The target was a small secreted protein from Pezizomycotina, possibly a single domain of it.

Target sequence: MHFMKITAFLFLTSAAGVLAAPTNAIIRRGAARTFAELSISSGTAGNAEAEAKAVFPTPSDLASVSSDDLDTLKTERETAEDAETDGFNPAIDDATDDATKTALQNGKIKNKVLKLTGEVLALKIAQAQGDENADKIAEEQEKLDTNIQLDKEAAGQESQTVDFDGN

Starting antibody Fv, numbered sequentially along each chain: VH: QVQLVESGAEVKKPGSSVKVSCKASGGSLKHYPFSWVRQAPGQGPEWMGGILPIIDFIKYAPKFQGRVTITADDFAGTVYMELSSLRSEDTAMYYCAKGLSPKHPNALDVWGKGTTVTVSS VL: QSVLTQPPSVSAAPGQKVTISCSGSSSNIGKHGVSWYQQLPGTAPKLLIYDNNKRPSGIPDRFSGSKSGTSATLGITGLQTGDEADYYCGTLDVRFFYGWVFGGGTKLTVL

Modelled complex:
């Protein structure tokens, strides 16, 4: 139970009682991150769960998450979803050598962990705010756990991201 | 308690295709990882591929890539394996098997009885 | 030719202990958990051990597994005539995208 307002939590630190929040909080409220900023797919497979939680940290109080922050989260989740459909899938289909295809498939699995982490978090926030969706949360959590396991099975292998412009 | 029943034995000519079904009972197909494993006479088991229906993830062994298709029908509670361009060396017992859990999808804890596919001219 | 190497046969008397080895490489056993299967004549394989040393429900503790480096071992104590079967190891291999491999098998004779 908590919302880590990594983007907004500093807004109460310095100005006239107003959210003299550092630039991060203002940027987060004013714009969703790009896929290049969100992606966990470059590097090495095996740690996608922790990497995704760093991108989408669980707030300390889900019920207090603002509608703007929830909308930003949903937009960023959609960016990761679009990167799968329009970035990873075509790149995997086009890859001609096994090493590149494998690295892209590992990157796609890490991206699914990212997307589902954001999806489950958004659903849990909505539930804490009165939107009953327990069956959907359980279903998406199962998908998330399954992709986390696939990532762990690929631990130590190369992972590649895609160049995706999700606007 | 999940039980798996493969479709009946088949005799096929070289160059044709076979589609084997595996009906799962005693639980929802969606939540179980499945594998297809074959075993030629006098030989050990050979993993052909697997499916994780909850995330629609399908993986094929490199030897069968391009000839095998694995699908699942959650409504029918059935997993399918289709093998094309059959050769005499494809004569084997074909098993479907369930993985123990999502964390151990290839720890195959429930097996069907198997079905024979015979390829002869 | 199996990626995982097992002795083709082993034998021991009833009541004795036997071990069955499974040799692999850093790309398979060295990185991933090993499973063991028993196949009685005319039947499907049966899971005995998963994740190196874990037993599914219903498998007696006289079956044990271990792994050291790139080798795995199945141990069977208190041998019974009903243990006469083929035994297979299996694991993932990181050289293949989520690829599972089996050993060639070991025939256990109890005599």
């Amino acid at each position: 139970m908590h919302f880590m307002k990594i983007t907004a939590f500093l807004f109460l630190t310095s100005a006239a009682g107003v959210l003299a929040a550092p630039t991060n909080a203002i940027i987060r409220r004013g714009a969703a991150r790009t896929f290049a900023e969100l992606s966990i797919s470059s590097g090495t497979a095996g740690n996608a769960e922790a990497e995704a939680k760093a991108v989408f940290p669980t707030p300390s109080d889900l019920a207090s998450v603002s509608s703007d922050d929830l909308d930003t989260l949903k937009t960023e989740r959609e960016t990761a979803e679009d990167a799968e459909t329009d970035g990873f899938n075509p790149a995997i289909d086009d890859a001609t050598d096994d090493a590149t295809k494998t690295a892209l498939q590992n990157g796609k699995i890490k991206n699914k962990v990212l997307k589902l982490t954001g999806e489950v978090l958004a659903l849990k926030i909505a539930q804490a705010q009165g939107d009953e969706n327990a069956d959907k949360i359980a279903e998406e959590q199962e998908k998330l756990d399954t992709n986390i396991q696939l990532d762990k099975e690929a631990a130590g292998q190369e992972s590649q991201t895609v160049d995706f412009d999700g606007n | 308690q999940v039980q798996l029943v493969e479709s009946g034995a088949e005799v096929k000519k070289p160059g044709s295709s076979v589609k084997v079904s595996c009906k799962a009972s005693g639980g929802s197909l969606k939540h179980y990882p499945f594998s297809w494993v074959r075993q030629a006479p006098g030989q050990g088991p050979e993993w052909m591929g697997g499916i994780l229906p909850i995330i629609d993830f399908i993986k094929y062994a490199p030897k069968f890539q391009g000839r095998v298709t694995i699908t699942a029908d959650d409504f029918a509670g059935t997993v399918y394996m289709e093998l094309s361009s059959l050769r005499s060396e494809d004569t084997a017992m074909y098993y479907c098997a369930k993985g123990l859990s999502p964390k151990h999808p290839n720890a195959l804890d429930v097996w069907g009885k198997g079905t024979t596919v015979t390829v002869s001219s | 030719q199996s990626v995982l190497t097992q002795p083709p046969s082993v034998s021991a008397a009833p009541g004795q202990k036997v071990t069955i080895s499974c040799s692999g490489s850093s790309s398979n056993i060295g990185k991933h958990g090993v499973s063991w299967y028993q196949q009685l004549p005319g039947t499907a394989p049966k899971l005995l051990i998963y994740d190196n040393n874990k037993r599914p429900s219903g498998i007696p503790d006289r079956f044990s597994g271990s792994k050291s480096g790139t080798s795995a071992t199945l141990g069977i104590t208190g041998l019974q005539t009903g243990d006469e079967a083929d035994y297979y190891c299996g694991t993932l291999d990181v050289r293949f995208f989520y690829g599972w491999v089996f050993g060639g098998g070991t025939k256990l004779t109890v005599l």

All structures and effects are computational, with each outcome decided by prediction rather than by an assay.

With heavy H31K + F57A, computed binding went down sharply. Heavy H31 had hydrogen-bonded to and packed against target E142, while heavy F57 had rested on target L150. The mutant could not be placed reliably, and either lost ring may have been responsible.

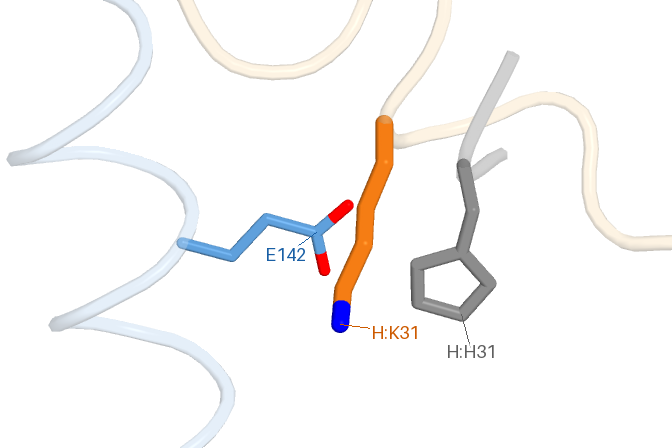
Heavy H31K near target E142, overlaid on the earlier pose, with the old side chain gray, the new one orange and the target blue. Dashes in these pictures mark polar contacts in a single prediction; the description keeps to bonds found in a majority of the models.

The light L92R + V94L + F96G + Y98I mutant underperformed the starting design by a wide margin in silico. Light L92 had contacted target E153, light V94 had met target Q157, and light F96 had no stable partner. Light Y98 had hydrogen-bonded to the target L150 backbone and packed against L150, E153 and A154. Isoleucine lacks its ring and hydroxyl, a plausible cost, although no dependable pose emerged to confirm this.

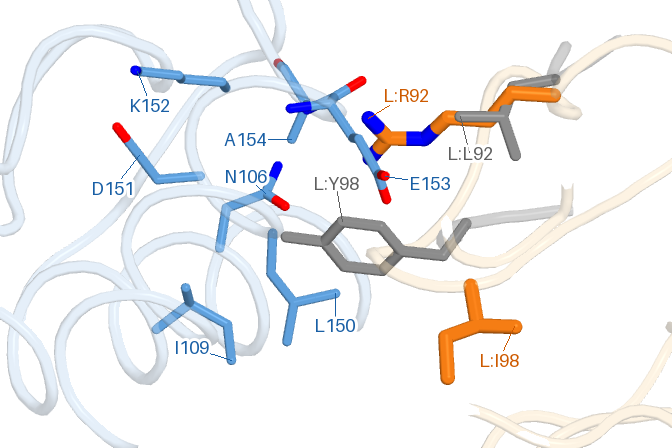
Light Y98I and L92R near target L150, E153 and A154, overlaid on the earlier pose.

Predicted affinity fell steeply for heavy H31K + light F97L. The original residues had contacted target E142 and Q105, respectively, and the mutant's placement was uncertain. H31K had now appeared in two losses, suggesting that a positive charge near E142 was not enough, but it was never tested alone.

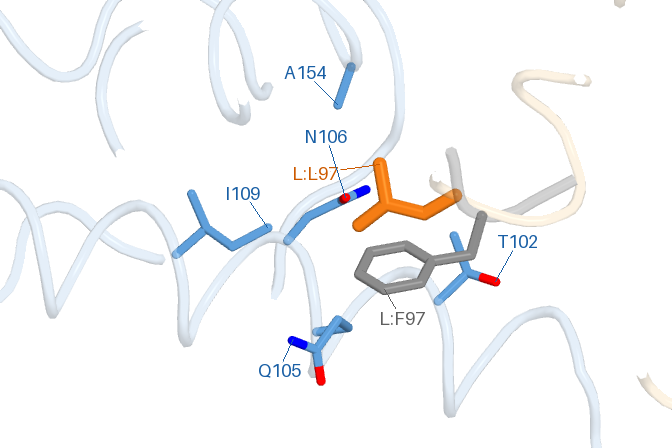
Light F97L near target T102, Q105 and N106.

Heavy L29I + P102L + P105Y + light L92K raised predicted affinity and became the running best. The two prolines had only grazed the target. Now heavy L102 packed against target E142 and made a backbone hydrogen bond to Q149, while heavy Y105 lay against target L150 and hydrogen-bonded to E153. Light K92 added a salt bridge to E153, and heavy residue 29 still had no stable contact. Longer side chains and complementary charge probably outweighed the contacts lost by heavy I54 with target T146 and by light H32 with E153.

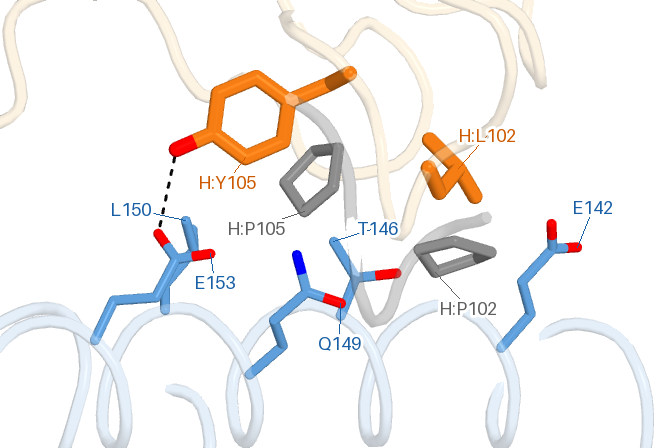
Heavy P102L and P105Y near target E142, Q149, L150 and E153.

Computed binding went down with heavy L102I + light F97D. Heavy I102 packed against target T146, giving up leucine's contacts with E142 and Q149. Light D97 hydrogen-bonded to target T102 where phenylalanine had leaned on K101, and light K92 stopped packing against target E153. The new contacts apparently did not repay those lost.

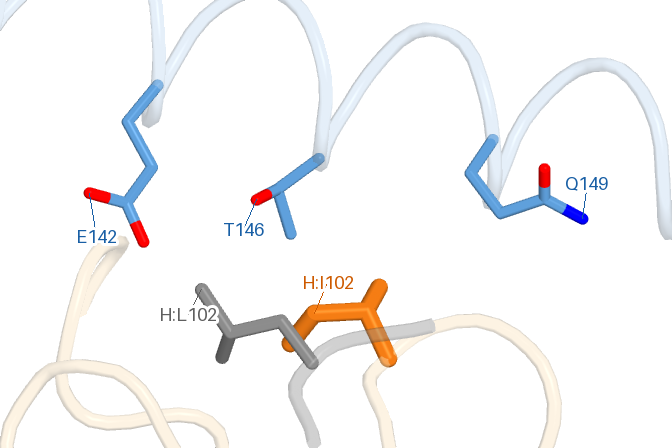
Heavy L102I near target E142, T146 and Q149.

Heavy L52F + F57M + L102P + Y105S greatly underperformed the running best in silico. Heavy L52 had been marginal, but heavy F57 and Y105 had both covered target L150, and heavy L102 had reached target E142 and Q149. The binding mode became uncertain, perhaps because so much hydrophobic surface was altered at once.

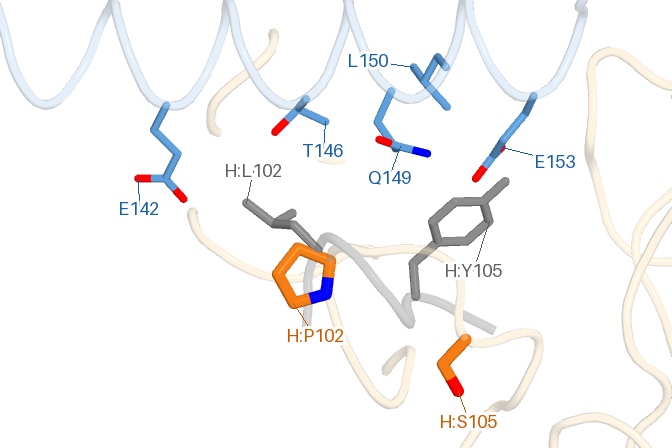
Heavy L102P and Y105S near target E142, Q149, L150 and E153.

For light K31R + H32F, computed binding went up, and both mutations were carried forward. The old residues had only brushed target A155 and E153. Light R31 hydrogen-bonded to the backbone of target E153, A154 and A155, where a helix ends and exposed carbonyls suit arginine's multiple donors. Light F32 packed against E153. Light V94 and Y98 also gained packing, while heavy K103 and light K92 lost some.

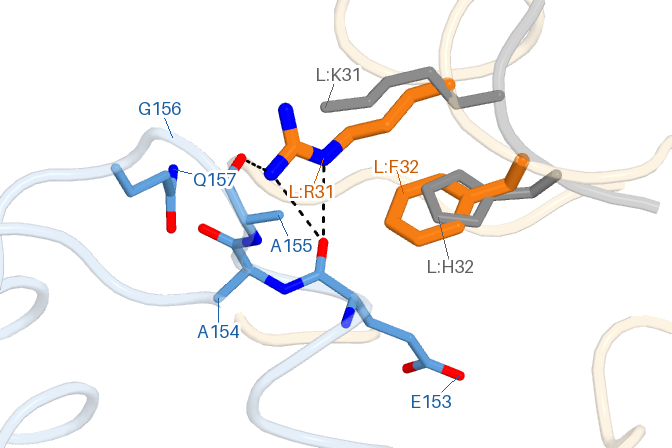
Light K31R and H32F near target E153, A154 and A155.

A large fall in predicted affinity followed heavy H31Y + I55V + L102E + light F97N. Heavy H31 and L102 had both contacted target E142, heavy I55 had lain across target K143 and T146, and light F97 had met target T102. No credible pose resulted. Repulsion between heavy E102 and target E142 was one possible cause, and valine's shorter reach another.

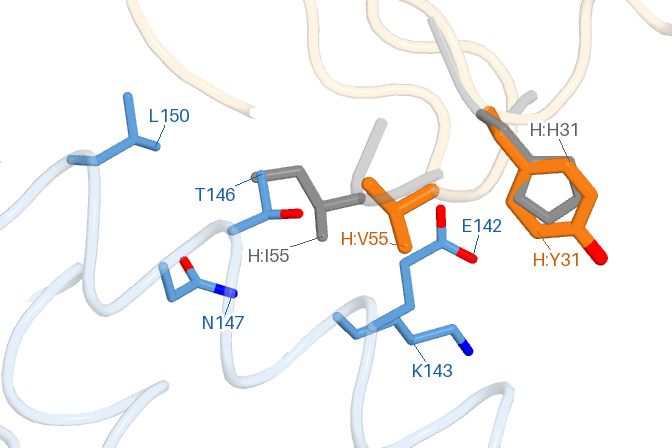
Heavy I55V and H31Y near target E142, K143 and T146, overlaid on the earlier pose.

Light R31T + F97D sent computed binding far down. Threonine was probably too short to reproduce arginine's bonds to the backbone of target E153 to A155, and aspartate removed the ring that had rested on target T102. The complex was too uncertain to separate these effects.

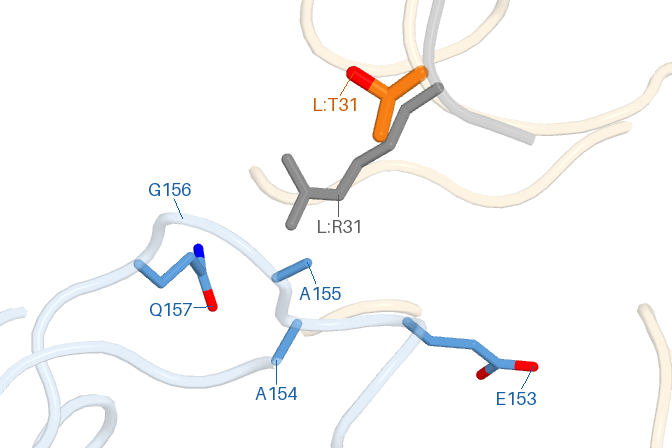
Light R31T near target E153, A154 and A155, overlaid on the earlier pose.

In silico, heavy I29L + L102P + Y105R + light G99E underperformed markedly. Heavy I29 and light G99 had lacked stable contacts, whereas heavy L102 and Y105 had packed against target E142 and E153, respectively. The mutant had no well-defined pose. It shared L102P with an earlier large loss, but any of its mutations could have contributed.

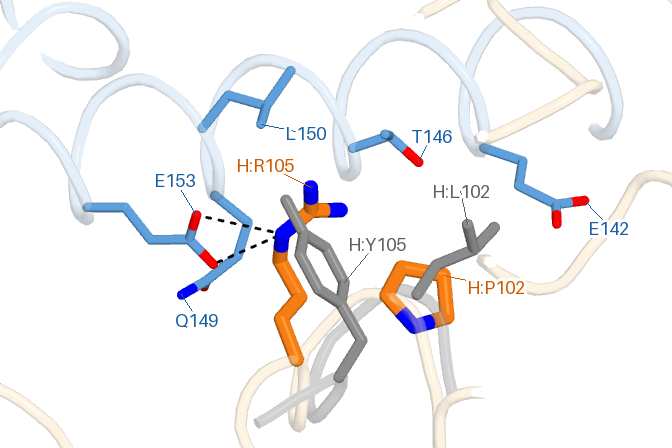
Heavy Y105R and L102P near target E142, Q149 and E153.

Predicted affinity rose with heavy H31W + light F97P, making this mutant the running best. Heavy W31 gave up the hydrogen bond to target E142 but spread its larger ring across E139 and E142. Light P97 kept the contact with target T102 and added A154 and Q157, possibly by reshaping its loop. Heavy I55 and K103 gained backbone hydrogen bonds to target K112 and Q149, and light K92 packed against target E153 again. These gains seemingly outweighed contacts lost by heavy L52 with target L150 and by light R31 and Y98 with E153.

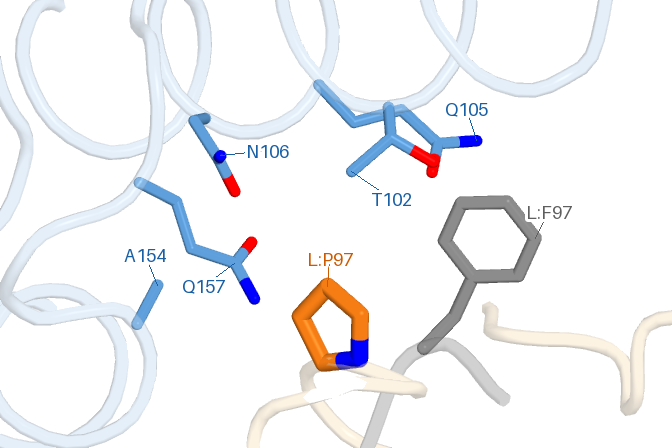
Light F97P near target T102, A154 and Q157.

Heavy Y105R + light W100Y outperformed the running best in silico and replaced it. Heavy Y105 had packed against target L150 and E153 and hydrogen-bonded to the latter; arginine instead formed a salt bridge with E153. Light residue 100 had no stable contact before or after. Charge pairing was the likelier explanation, though an indirect effect of W100Y remained possible. The earlier loss involving Y105R may therefore have reflected its companion mutations or a different background.

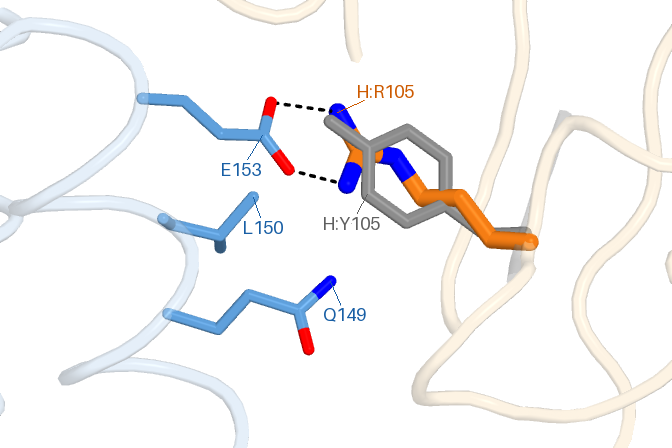
Heavy Y105R near target Q149, L150 and E153.

With heavy L102S + light Y98T, predicted affinity fell substantially. Heavy S102 only skimmed target E142, T146 and Q149, where leucine had packed against E142. Light Y98 had hydrogen-bonded to target N106 and covered I109, L150 and A154, but threonine held none of these contacts. Both replacements were probably too small, and a new hydrogen bond from heavy K59 to target Q105 did not make up the deficit.

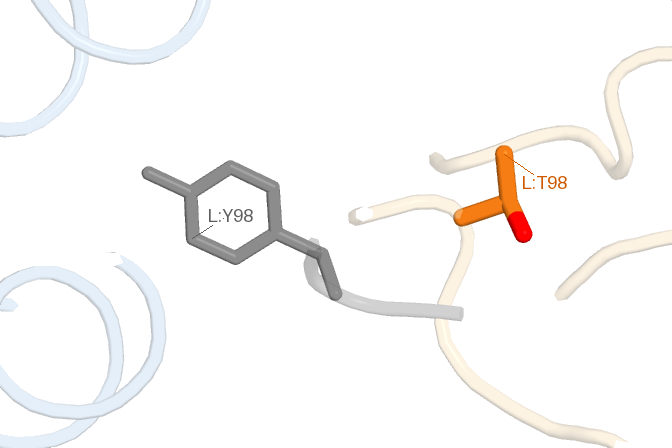
Light Y98T, with the earlier binder overlaid on the new pose and no target residue close enough to be drawn.

Computed binding dropped heavily for heavy I55P + R105N, which could not be positioned with confidence. Heavy I55 had packed against target K143 and T146 and made a backbone hydrogen bond to K112, an arrangement proline might distort. Neutral asparagine could not preserve the salt bridge to target E153.

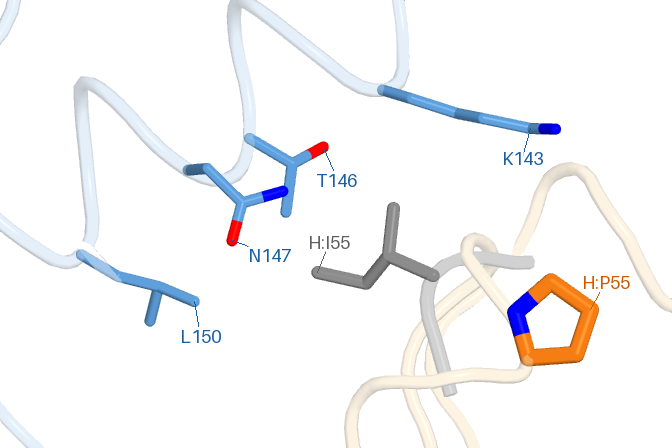
Heavy I55P near target K143, T146, N147 and L150.

The best design overall carried heavy L29I + H31W + P102L + P105R and light K31R + H32F + L92K + F97P + W100Y. Its predicted affinity was far above that of the start, and its interface was modelled with confidence.

Final sequence: VH: QVQLVESGAEVKKPGSSVKVSCKASGGSIKWYPFSWVRQAPGQGPEWMGGILPIIDFIKYAPKFQGRVTITADDFAGTVYMELSSLRSEDTAMYYCAKGLSLKHRNALDVWGKGTTVTVSS VL: QSVLTQPPSVSAAPGQKVTISCSGSSSNIGRFGVSWYQQLPGTAPKLLIYDNNKRPSGIPDRFSGSKSGTSATLGITGLQTGDEADYYCGTKDVRFPYGYVFGGGTKLTVL

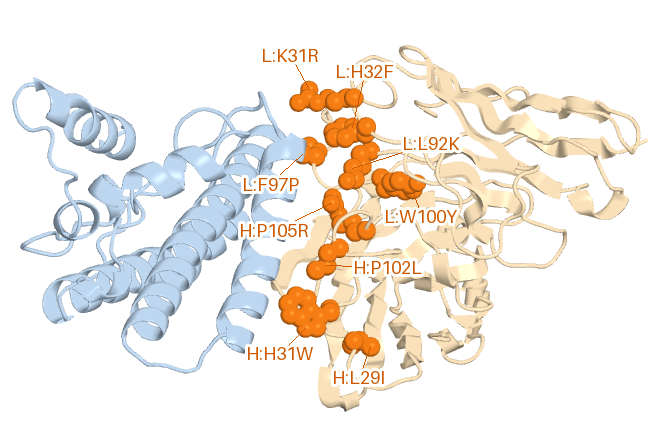
The final complex, with the target pale blue, the binder pale orange and side chains that differ from the start as orange spheres.

The predictions favored positive charge around target E153, supplied by heavy R105 and light K92, with light F32 packing alongside and light R31 bonding to the nearby A155 backbone. They favored aromatic cover for target I109 and L150 from heavy F57 and light Y98, the latter also hydrogen-bonding to N106. Target E139 and E142 were met by bulky, uncharged heavy W31 and L102, and target K143 by aliphatic heavy I54 and I55. Compact light P97 fitted against target T102, A154 and Q157, while the backbones of heavy I55, heavy K103 and light V94 bonded to target K112, Q149 and Q157, respectively.

The predictions disfavored mutants that shortened heavy I55 or light R31, removed the ring at heavy F57 or light Y98, replaced heavy L102, placed lysine or tyrosine at heavy 31, or put aspartate or asparagine at light 97. Because every mutant combined several mutations, these preferences remained inferences about individual positions.